# Reshaping a minibinder against a nuclear transport factor 2 family protein

The surface covered by this binder spans a helix, several strands and the neighbouring loops of a nuclear transport factor 2 family protein from Glaciibacter flavus. It mixes nonpolar side chains with hydroxyl groups and charged residues. The binder has 64 residues, arranged as three helices and a trailing loop.

Target sequence: MATGSDTTGGTTGDDTTGATSAEEIARAFSSHRFEAALSHFADDVIWTLVGASDPVVGRDAVRTVCASTAKDLANATTEFQRFRTVVGEDSVAVDSLARYTDPSGKVSVVASCDIYDFAEGLVTEIVSYTVEVFE

Starting binder: MEGLSERELLRILQEVHLADPEQREEIYRRLGEKYGVSAEEVREFLSDAKKEFGFRYMFVQVPQ

Here is the predicted structure of the unmutated complex.
């Protein structure tokens, strides 16, 4: 679980503002700090993984997928080789390149773009594109 | 489960990863019916396949 802010916000130069920014929420979710991000998701959020048959609908369903992902990744090493954001007025895109090494030493490199839409400080929609990159 | 390409298998593994428990049971049942095996045999097959692919099933996109 990612550490959250436990201080009053508004001071420059820290990660503990009083309000968690859209960018911080998106960064948390895309870097697998799921519970920190999920507290800022709308109850009726929709997460579309492009190429999958159906979107994941609702914060509880998203949490369930995230728990499954966290379980699988707990035994792996994750290295983000690229991790950057593009911040819009009511949206954030996270562009990442992650290198995963499982316990047997097998490596997967995945490029991802997660696009977040926000309303009233809450994530209402995520669209994710993922592509395996072969070294 | 004879006849599954690597791409088809990765798509199925991704579908299972994204499913809640009830949806998973339906996937296993559907595949069992299609391939003439039990849902439990499907579950075991997919569990074994998951080990062979590392984490590819979480992130690999399946074309339309």

All structures and outcomes here are computed predictions, untested by experiment. Each trial applies a set of swaps to the incumbent, the best design so far, and is compared with it. Residues belong to the binder unless marked as the target's.

## Trial 1: E15D, V62N and P63A

With E15D, V62N and P63A, the design is superior by the score and becomes the incumbent. In the first helix, Glu15 has no lasting partner, whereas the shorter Asp15 hydrogen-bonds to target Ser53. In the trailing loop, Asn62 grazes target Gly51 as valine did, and Ala63 brushes target Thr130 and Val131. His17 loses its hydrogen bond to target Ser68. The new bond may explain the gain, but no swap is isolated.

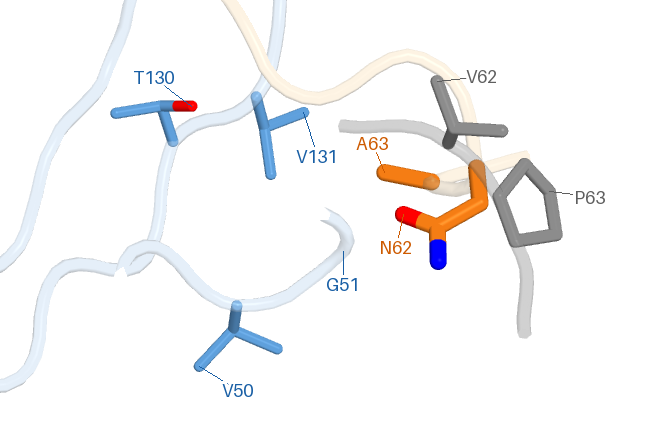
V62N and P63A near target Val50, Gly51, Thr130 and Val131, with old side chains gray, new ones orange and target residues blue. The close-ups each come from a single predicted structure, whose polar contacts are dashed; the description keeps to bonds found in a majority of the models.

## Trial 2: D15P, E52S and F59M

The predicted effect of D15P, E52S and F59M is strongly negative. The variant cannot be placed reliably on the target, so its contacts are unknown. Proline may distort the first helix and cannot replace the aspartate's bond to target Ser53, while methionine lacks the ring that Phe59 rests against target Tyr100 and Val110.

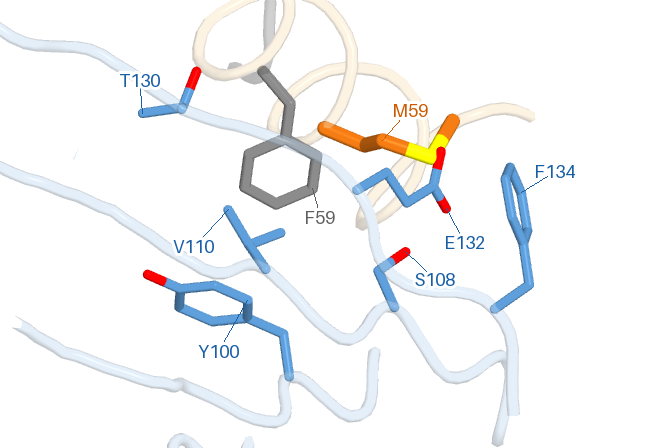
F59M, overlaid on the incumbent's pose, near target Tyr100, Val110 and Thr130.

## Trial 3: D15N and F59L

D15N and F59L give a design that is inferior by the score. Neutral Asn15 only grazes target Ser53, and Leu59 keeps target Val110 but trades target Tyr100 for Glu132. His17 regains its bond to target Ser68, apparently too little to offset the lost hydrogen bond, the lost aromatic packing, or both.

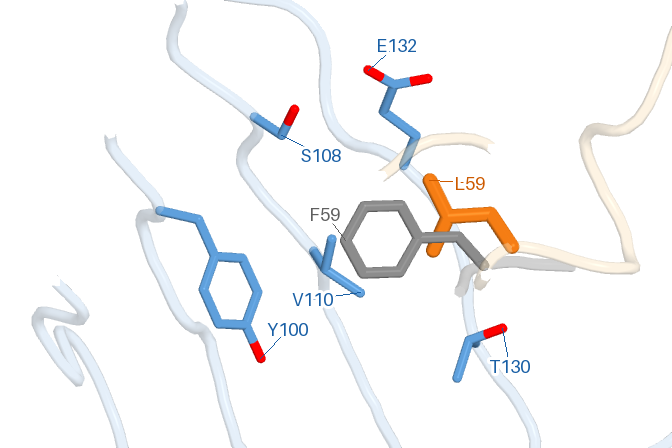
F59L beside target Tyr100, Val110 and Glu132.

## Trial 4: E25Q and F55I

Together, E25Q and F55I have a large positive predicted effect, and both carry forward. Position 25, in the second helix, stays out of contact. In the trailing loop, Phe55 lies against target Asp72, Leu73, Ala76, Tyr100 and Asp102, of which Ile55 keeps only Asp72 and Tyr100.

The binder also shifts: Asp15 bonds to the backbone of target Ser53, and Leu18 moves from target Val65 to Val56. The smaller side chain may let the whole interface settle better, even while touching less of the target itself.

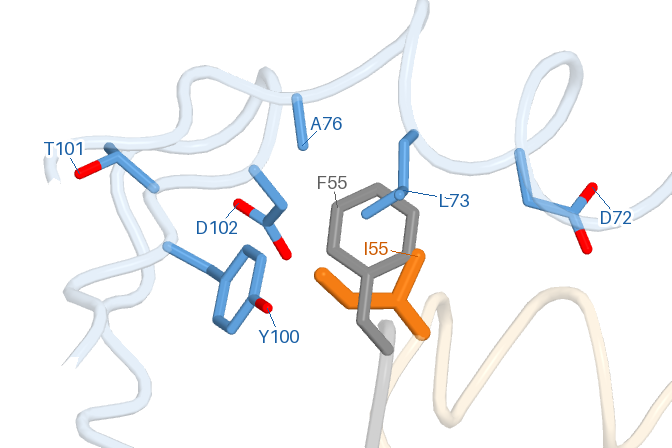
F55I among target Asp72, Leu73, Ala76, Tyr100 and Asp102.

## Trial 5: Y57I, Q61L, N62V and A63P

The swaps Y57I, Q61L, N62V and A63P leave the design far inferior by the score. Tyr57's hydrogen bond to target Asp72 disappears, as do Asn62's bond to the backbone of target Gly51 and Gln61's packing against target Val131. Pro63 now meets target Gly51, but a greasier loop seems a poor substitute for those polar links.

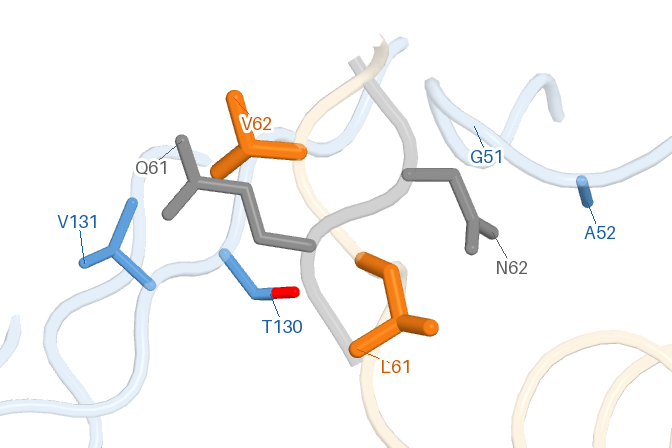
Q61L and N62V near target Gly51, Ala52, Thr130 and Val131.

## Trial 6: I55L and Q61T

For I55L and Q61T, the predicted effect is negative. Leu55 adds target Leu73 to isoleucine's contacts, and Thr61 keeps target Val131. Elsewhere, Asp15 gains packing against target Ser53 and Asn62 loses its bond to target Gly51. These modest changes do not clearly explain the decline.

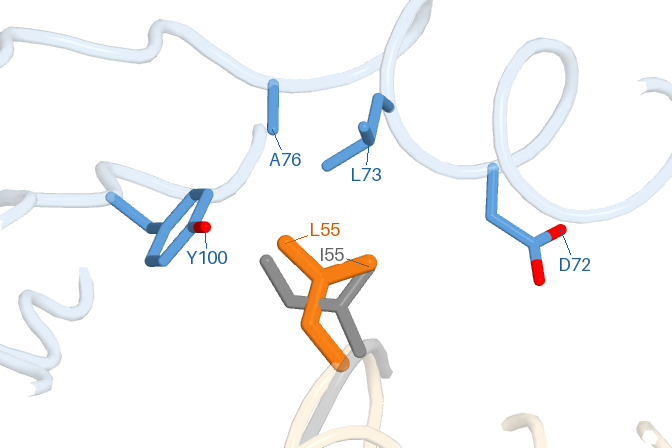
I55L beside target Asp72, Leu73, Ala76 and Tyr100.

## Trial 7: K50L and R56M

A binder carrying K50L and R56M is far inferior by the score. Lys50, in the third helix, forms a salt bridge with target Asp72, and Arg56, in the trailing loop, forms one with target Glu132. Leu50 finds no lasting partner, and Met56 lies against target Lys106. Removing arginine's charge from beside that lysine should ease repulsion, so the lost bridges probably matter more.

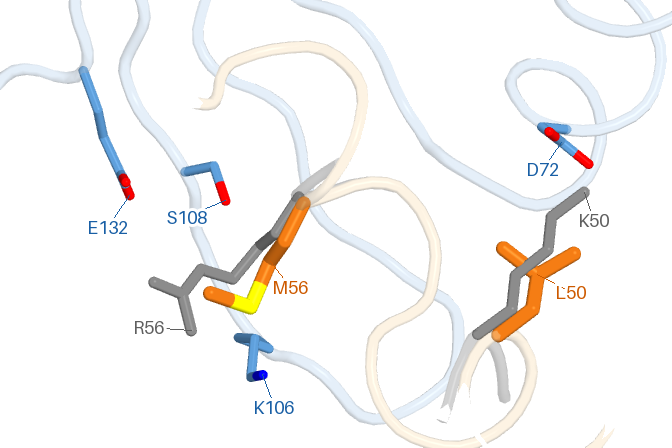
K50L and R56M with target Asp72, Lys106 and Glu132.

## Trial 8: Q23D and F59L

Pairing Q23D with F59L has a strongly negative predicted effect. Gln23, in the second helix, skims target Asp54, while the like-charged Asp23 makes no lasting contact. Leu59 again leaves target Tyr100 and sits against target Val110 and Glu132, and Asp15 loses its bond to the backbone of target Ser53. The recurrence suggests that leucine cannot stand in for the flat ring.

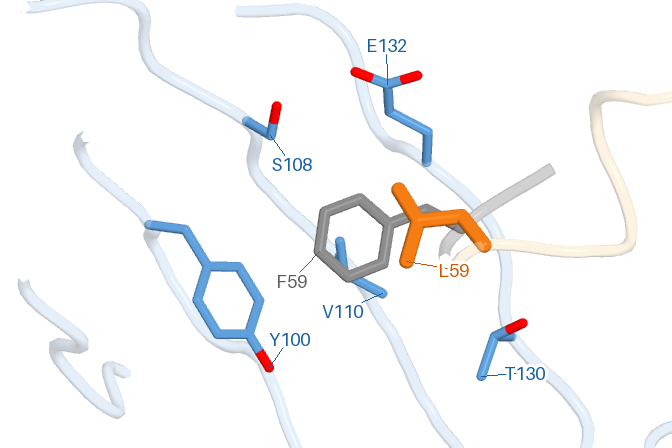
F59L near target Tyr100, Ser108, Val110, Thr130 and Glu132.

## Trial 9: H17N, K50Y, R56H and Q61L

After H17N, K50Y, R56H and Q61L, the design is far inferior by the score, and no dependable arrangement of the complex emerges. In the incumbent, His17 lies against target Ser68 and Thr69 and hydrogen-bonds to the latter. Replacing it along with both salt-bridging residues and Gln61 plausibly removes too many anchors at once.

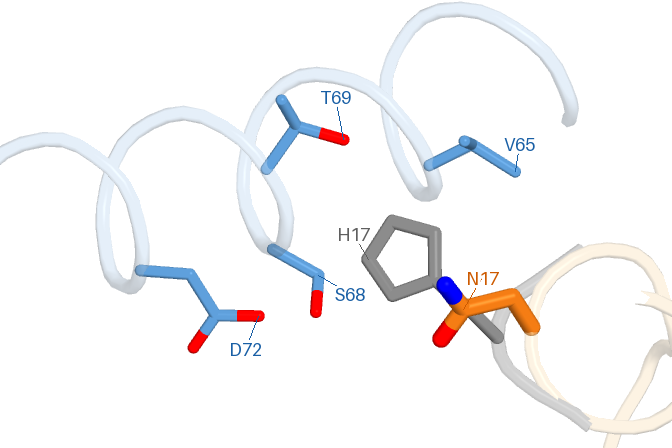
H17N, overlaid on the incumbent's pose, near target Val65, Ser68, Thr69 and Asp72.

## Trial 10: G3D, D20T and Q61T

The predicted effect of G3D, D20T and Q61T is positive, making this the incumbent. Loop positions 3 and 20 make no lasting contact before or after. Thr61 gives up glutamine's packing against target Val131 and just brushes target Thr130 and Glu132. As in trial 6, Asp15 gains packing and Asn62 loses a bond, so the contacts leave the gain unexplained. Because threonine is tolerated here, I55L becomes the likelier cause of that earlier decline.

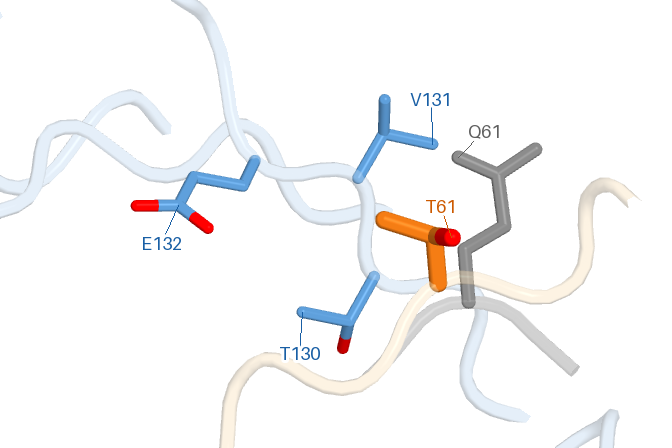
Q61T beside target Thr130, Val131 and Glu132.

## Trial 11: H17T and L18Y

H17T and L18Y make the design far inferior by the score. Thr17 only grazes target Val65 and Thr69, without histidine's hydrogen bond. Tyr18 keeps target Leu49 but exchanges target Val56 for Val65, and Met58 loses target Thr69. Threonine may be too short to grip the target helix, and tyrosine too bulky or polar for the nonpolar patch.

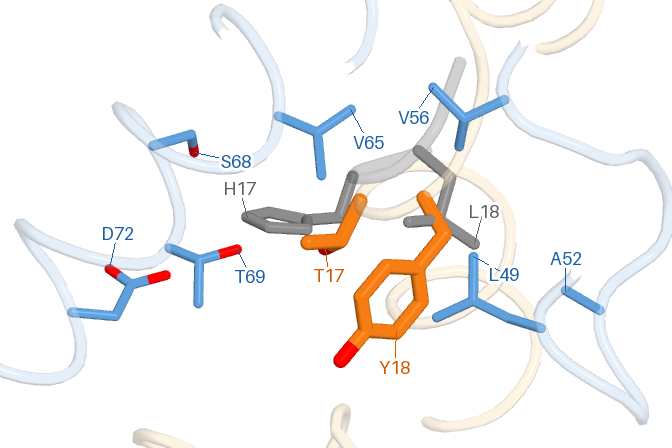
H17T and L18Y among target Leu49, Val56, Val65, Ser68 and Thr69.

## Trial 12: L18Y, Q23R and T61R

Combining L18Y, Q23R and T61R has a negative predicted effect. Tyr18 adds target Val65 to leucine's contacts, and Arg23 forms a salt bridge with target Asp54. Arg61, however, only skims the surface, and Asp15 loses its packing against target Ser53. The contacts give no clear cause, and they show that a new salt bridge need not improve a design.

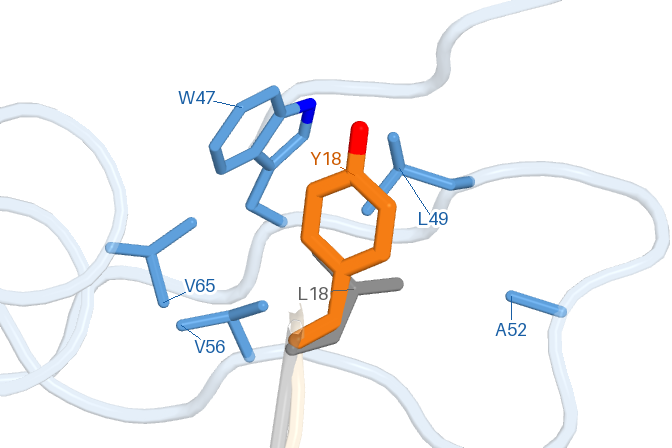
L18Y near target Trp47, Leu49, Val56 and Val65.

## Trial 13: E2G, E26R, Y57A and M58L

The variant with E2G, E26R, Y57A and M58L is superior by the score and takes over as incumbent. Positions 2 and 26 remain out of contact. Ala57 gives up tyrosine's hydrogen bond to target Asp72, so that bond appears dispensable here. Leu58 rests against target Asp72 and Leu73, where methionine met target Thr69 and Leu73.

Meanwhile, Ile55 moves from target Asp72 to Asp102, and Arg56 leaves target Lys106 to pack and pair with target Glu132. That better arrangement of charges may contribute, though no single swap can be credited.

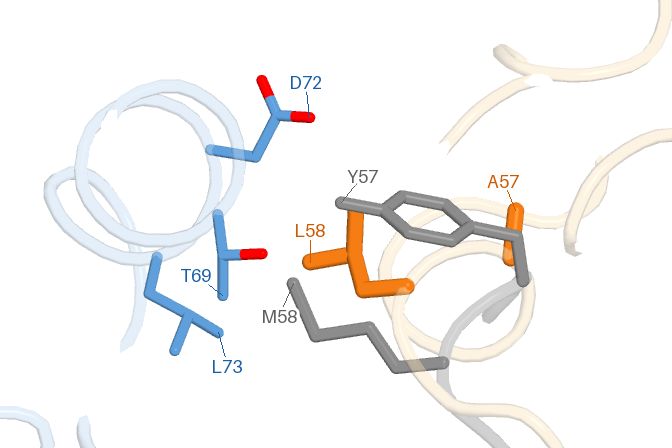
Y57A and M58L beside target Thr69, Asp72 and Leu73.

## Trial 14: E52Y, I55F and Q64V

With E52Y, I55F and Q64V, the predicted effect is strongly negative. Tyr52 makes a backbone hydrogen bond to target Lys106, and position 64 stays free. Phe55 recovers its original broad contacts, but Leu58 loses target Leu73, Val60 loses target Leu49, and Arg11 loses its bond to target Gly51. Read alongside trial 4, this suggests that a ring at 55 packs at the expense of other residues.

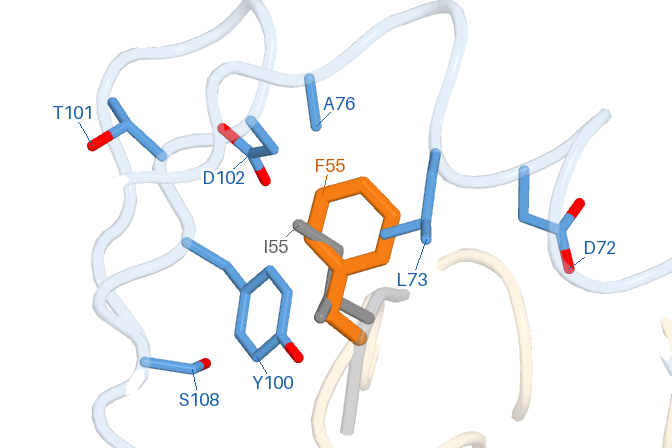
I55F among target Asp72, Leu73, Ala76, Tyr100 and Asp102.

## Trial 15: H17V and R56N

H17V with R56N is far inferior by the score, and the binder's placement is uncertain. Valine cannot supply histidine's hydrogen bond to target Thr69, and short, neutral asparagine cannot form a salt bridge with target Glu132. Either loss could be responsible.

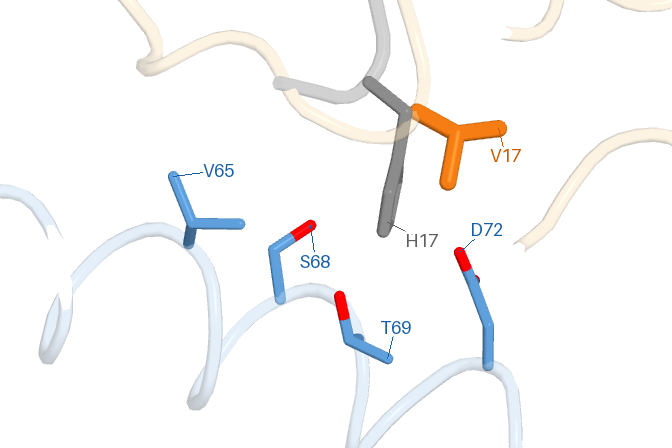
H17V near target Val65, Ser68, Thr69 and Asp72.

## Trial 16: Y35H, D48A, K51A and T61A

The set Y35H, D48A, K51A and T61A has a negative predicted effect. Of these positions, only 61 holds the target, and alanine exchanges threonine's packing against target Val131 and Glu132 for target Gly51. Ile55 also loses target Asp102, and Val60 loses target Leu49. A looser loop is one explanation, although the helix swaps could act indirectly.

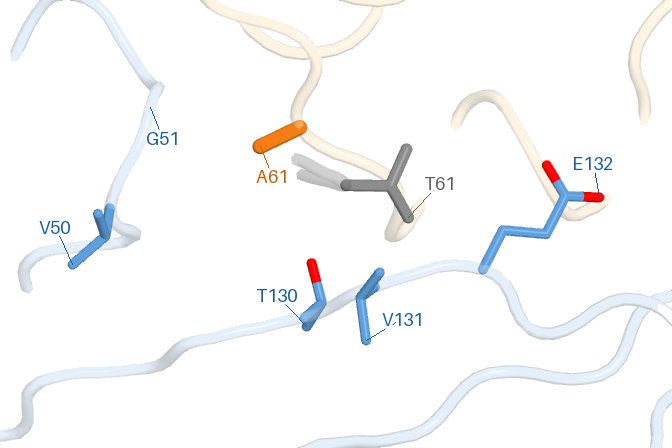
T61A near target Gly51, Thr130, Val131 and Glu132.

## Trial 17: D15S, R56M, L58F and F59W

Introducing D15S, R56M, L58F and F59W yields a design far inferior by the score. The binder shifts, and Ser15 retains only part of aspartate's hold on target Ser53. Met56 touches target Glu132 without a salt bridge, while both Phe58 and Trp59 lose target Leu73. Trp59 still meets target Tyr100, so that contact alone is evidently insufficient. Lost charge and added bulk may both count.

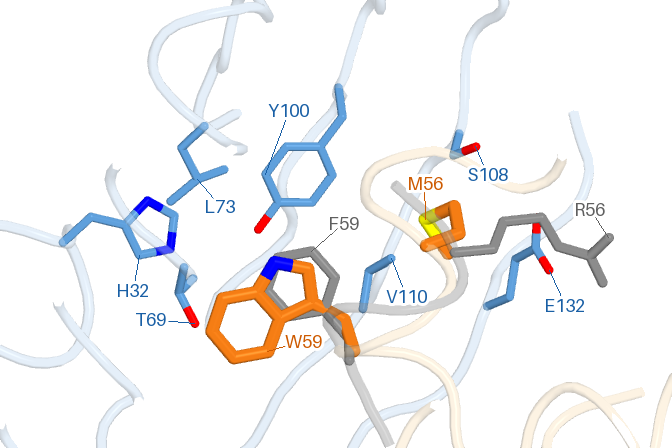
R56M and F59W among target Thr69, Leu73, Tyr100, Val110 and Glu132.

## Trial 18: Q23R, F59V and Q64F

For Q23R, F59V and Q64F, the predicted effect is large and negative. Arg23 again bridges to target Asp54, and Phe64 finds no lasting partner. Val59 touches target Val110 instead of target Leu73 and Tyr100, and its neighbours Leu58 and Val60 also lose packing. This suggests that the Phe59 ring helps seat the surrounding loop.

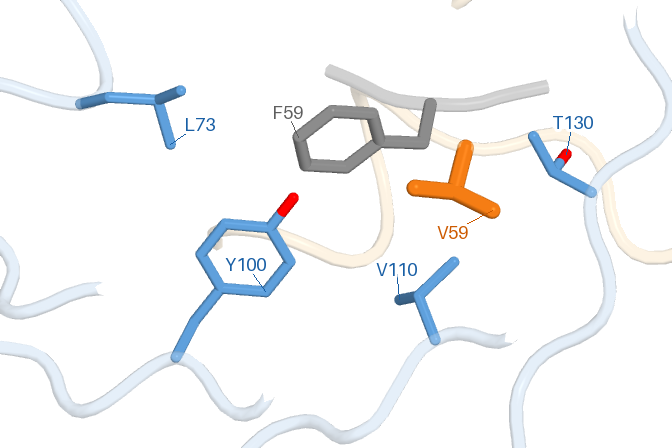
F59V beside target Leu73, Tyr100, Val110 and Thr130.

## The resulting design

The best design overall comes from trial 13 and also carries the swaps of trials 1, 4 and 10. It is far superior to the start by the score, and its interface is predicted with confidence.

Final binder: MGDLSERELLRILQDVHLATPEQRQRIYRRLGEKYGVSAEEVREFLSDAKKEFGIRALFVTNAQ

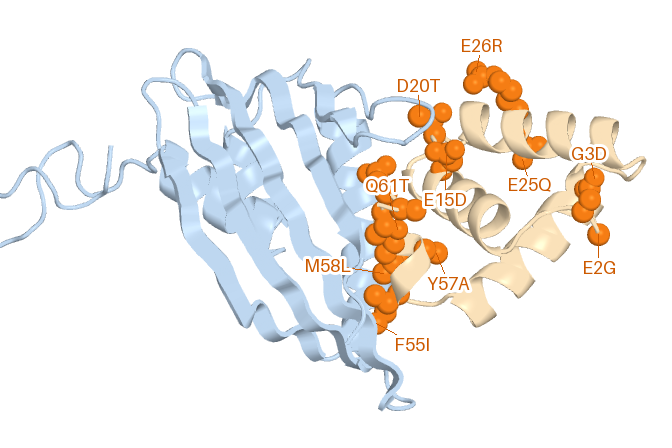
The whole final complex, with the target pale blue, the binder pale orange and side chains that differ from the start as orange spheres.

## What this target wants from a binder

Because every trial combines swaps, preferences at single positions are inferences. On the first helix, the predictions favor Asp15 bonding to target Ser53, His17 bonding to target Thr69, and aliphatic Leu18 against target Leu49 and Val56, with Arg11 reaching the backbone of target Gly51. They also favor positive charges at 50 and 56, opposite target Asp72 and Glu132.

In the trailing loop, they favor closely fitted nonpolar side chains: Ile55 against target Tyr100, Leu58 against target Leu73, and Phe59 against both. Val60 covers target Leu49, Gly51 and Ala52, Thr61 lies against target Val131 and Glu132, and Asn62 bonds to the backbone of target Val50 and Thr130.

The predictions disfavor designs that remove either salt bridge, replace Asp15, His17 or Phe59, or put an aromatic ring at 18 or 55. On this surface, they favor side chains that leave their neighbours well seated over those that simply touch more of the target.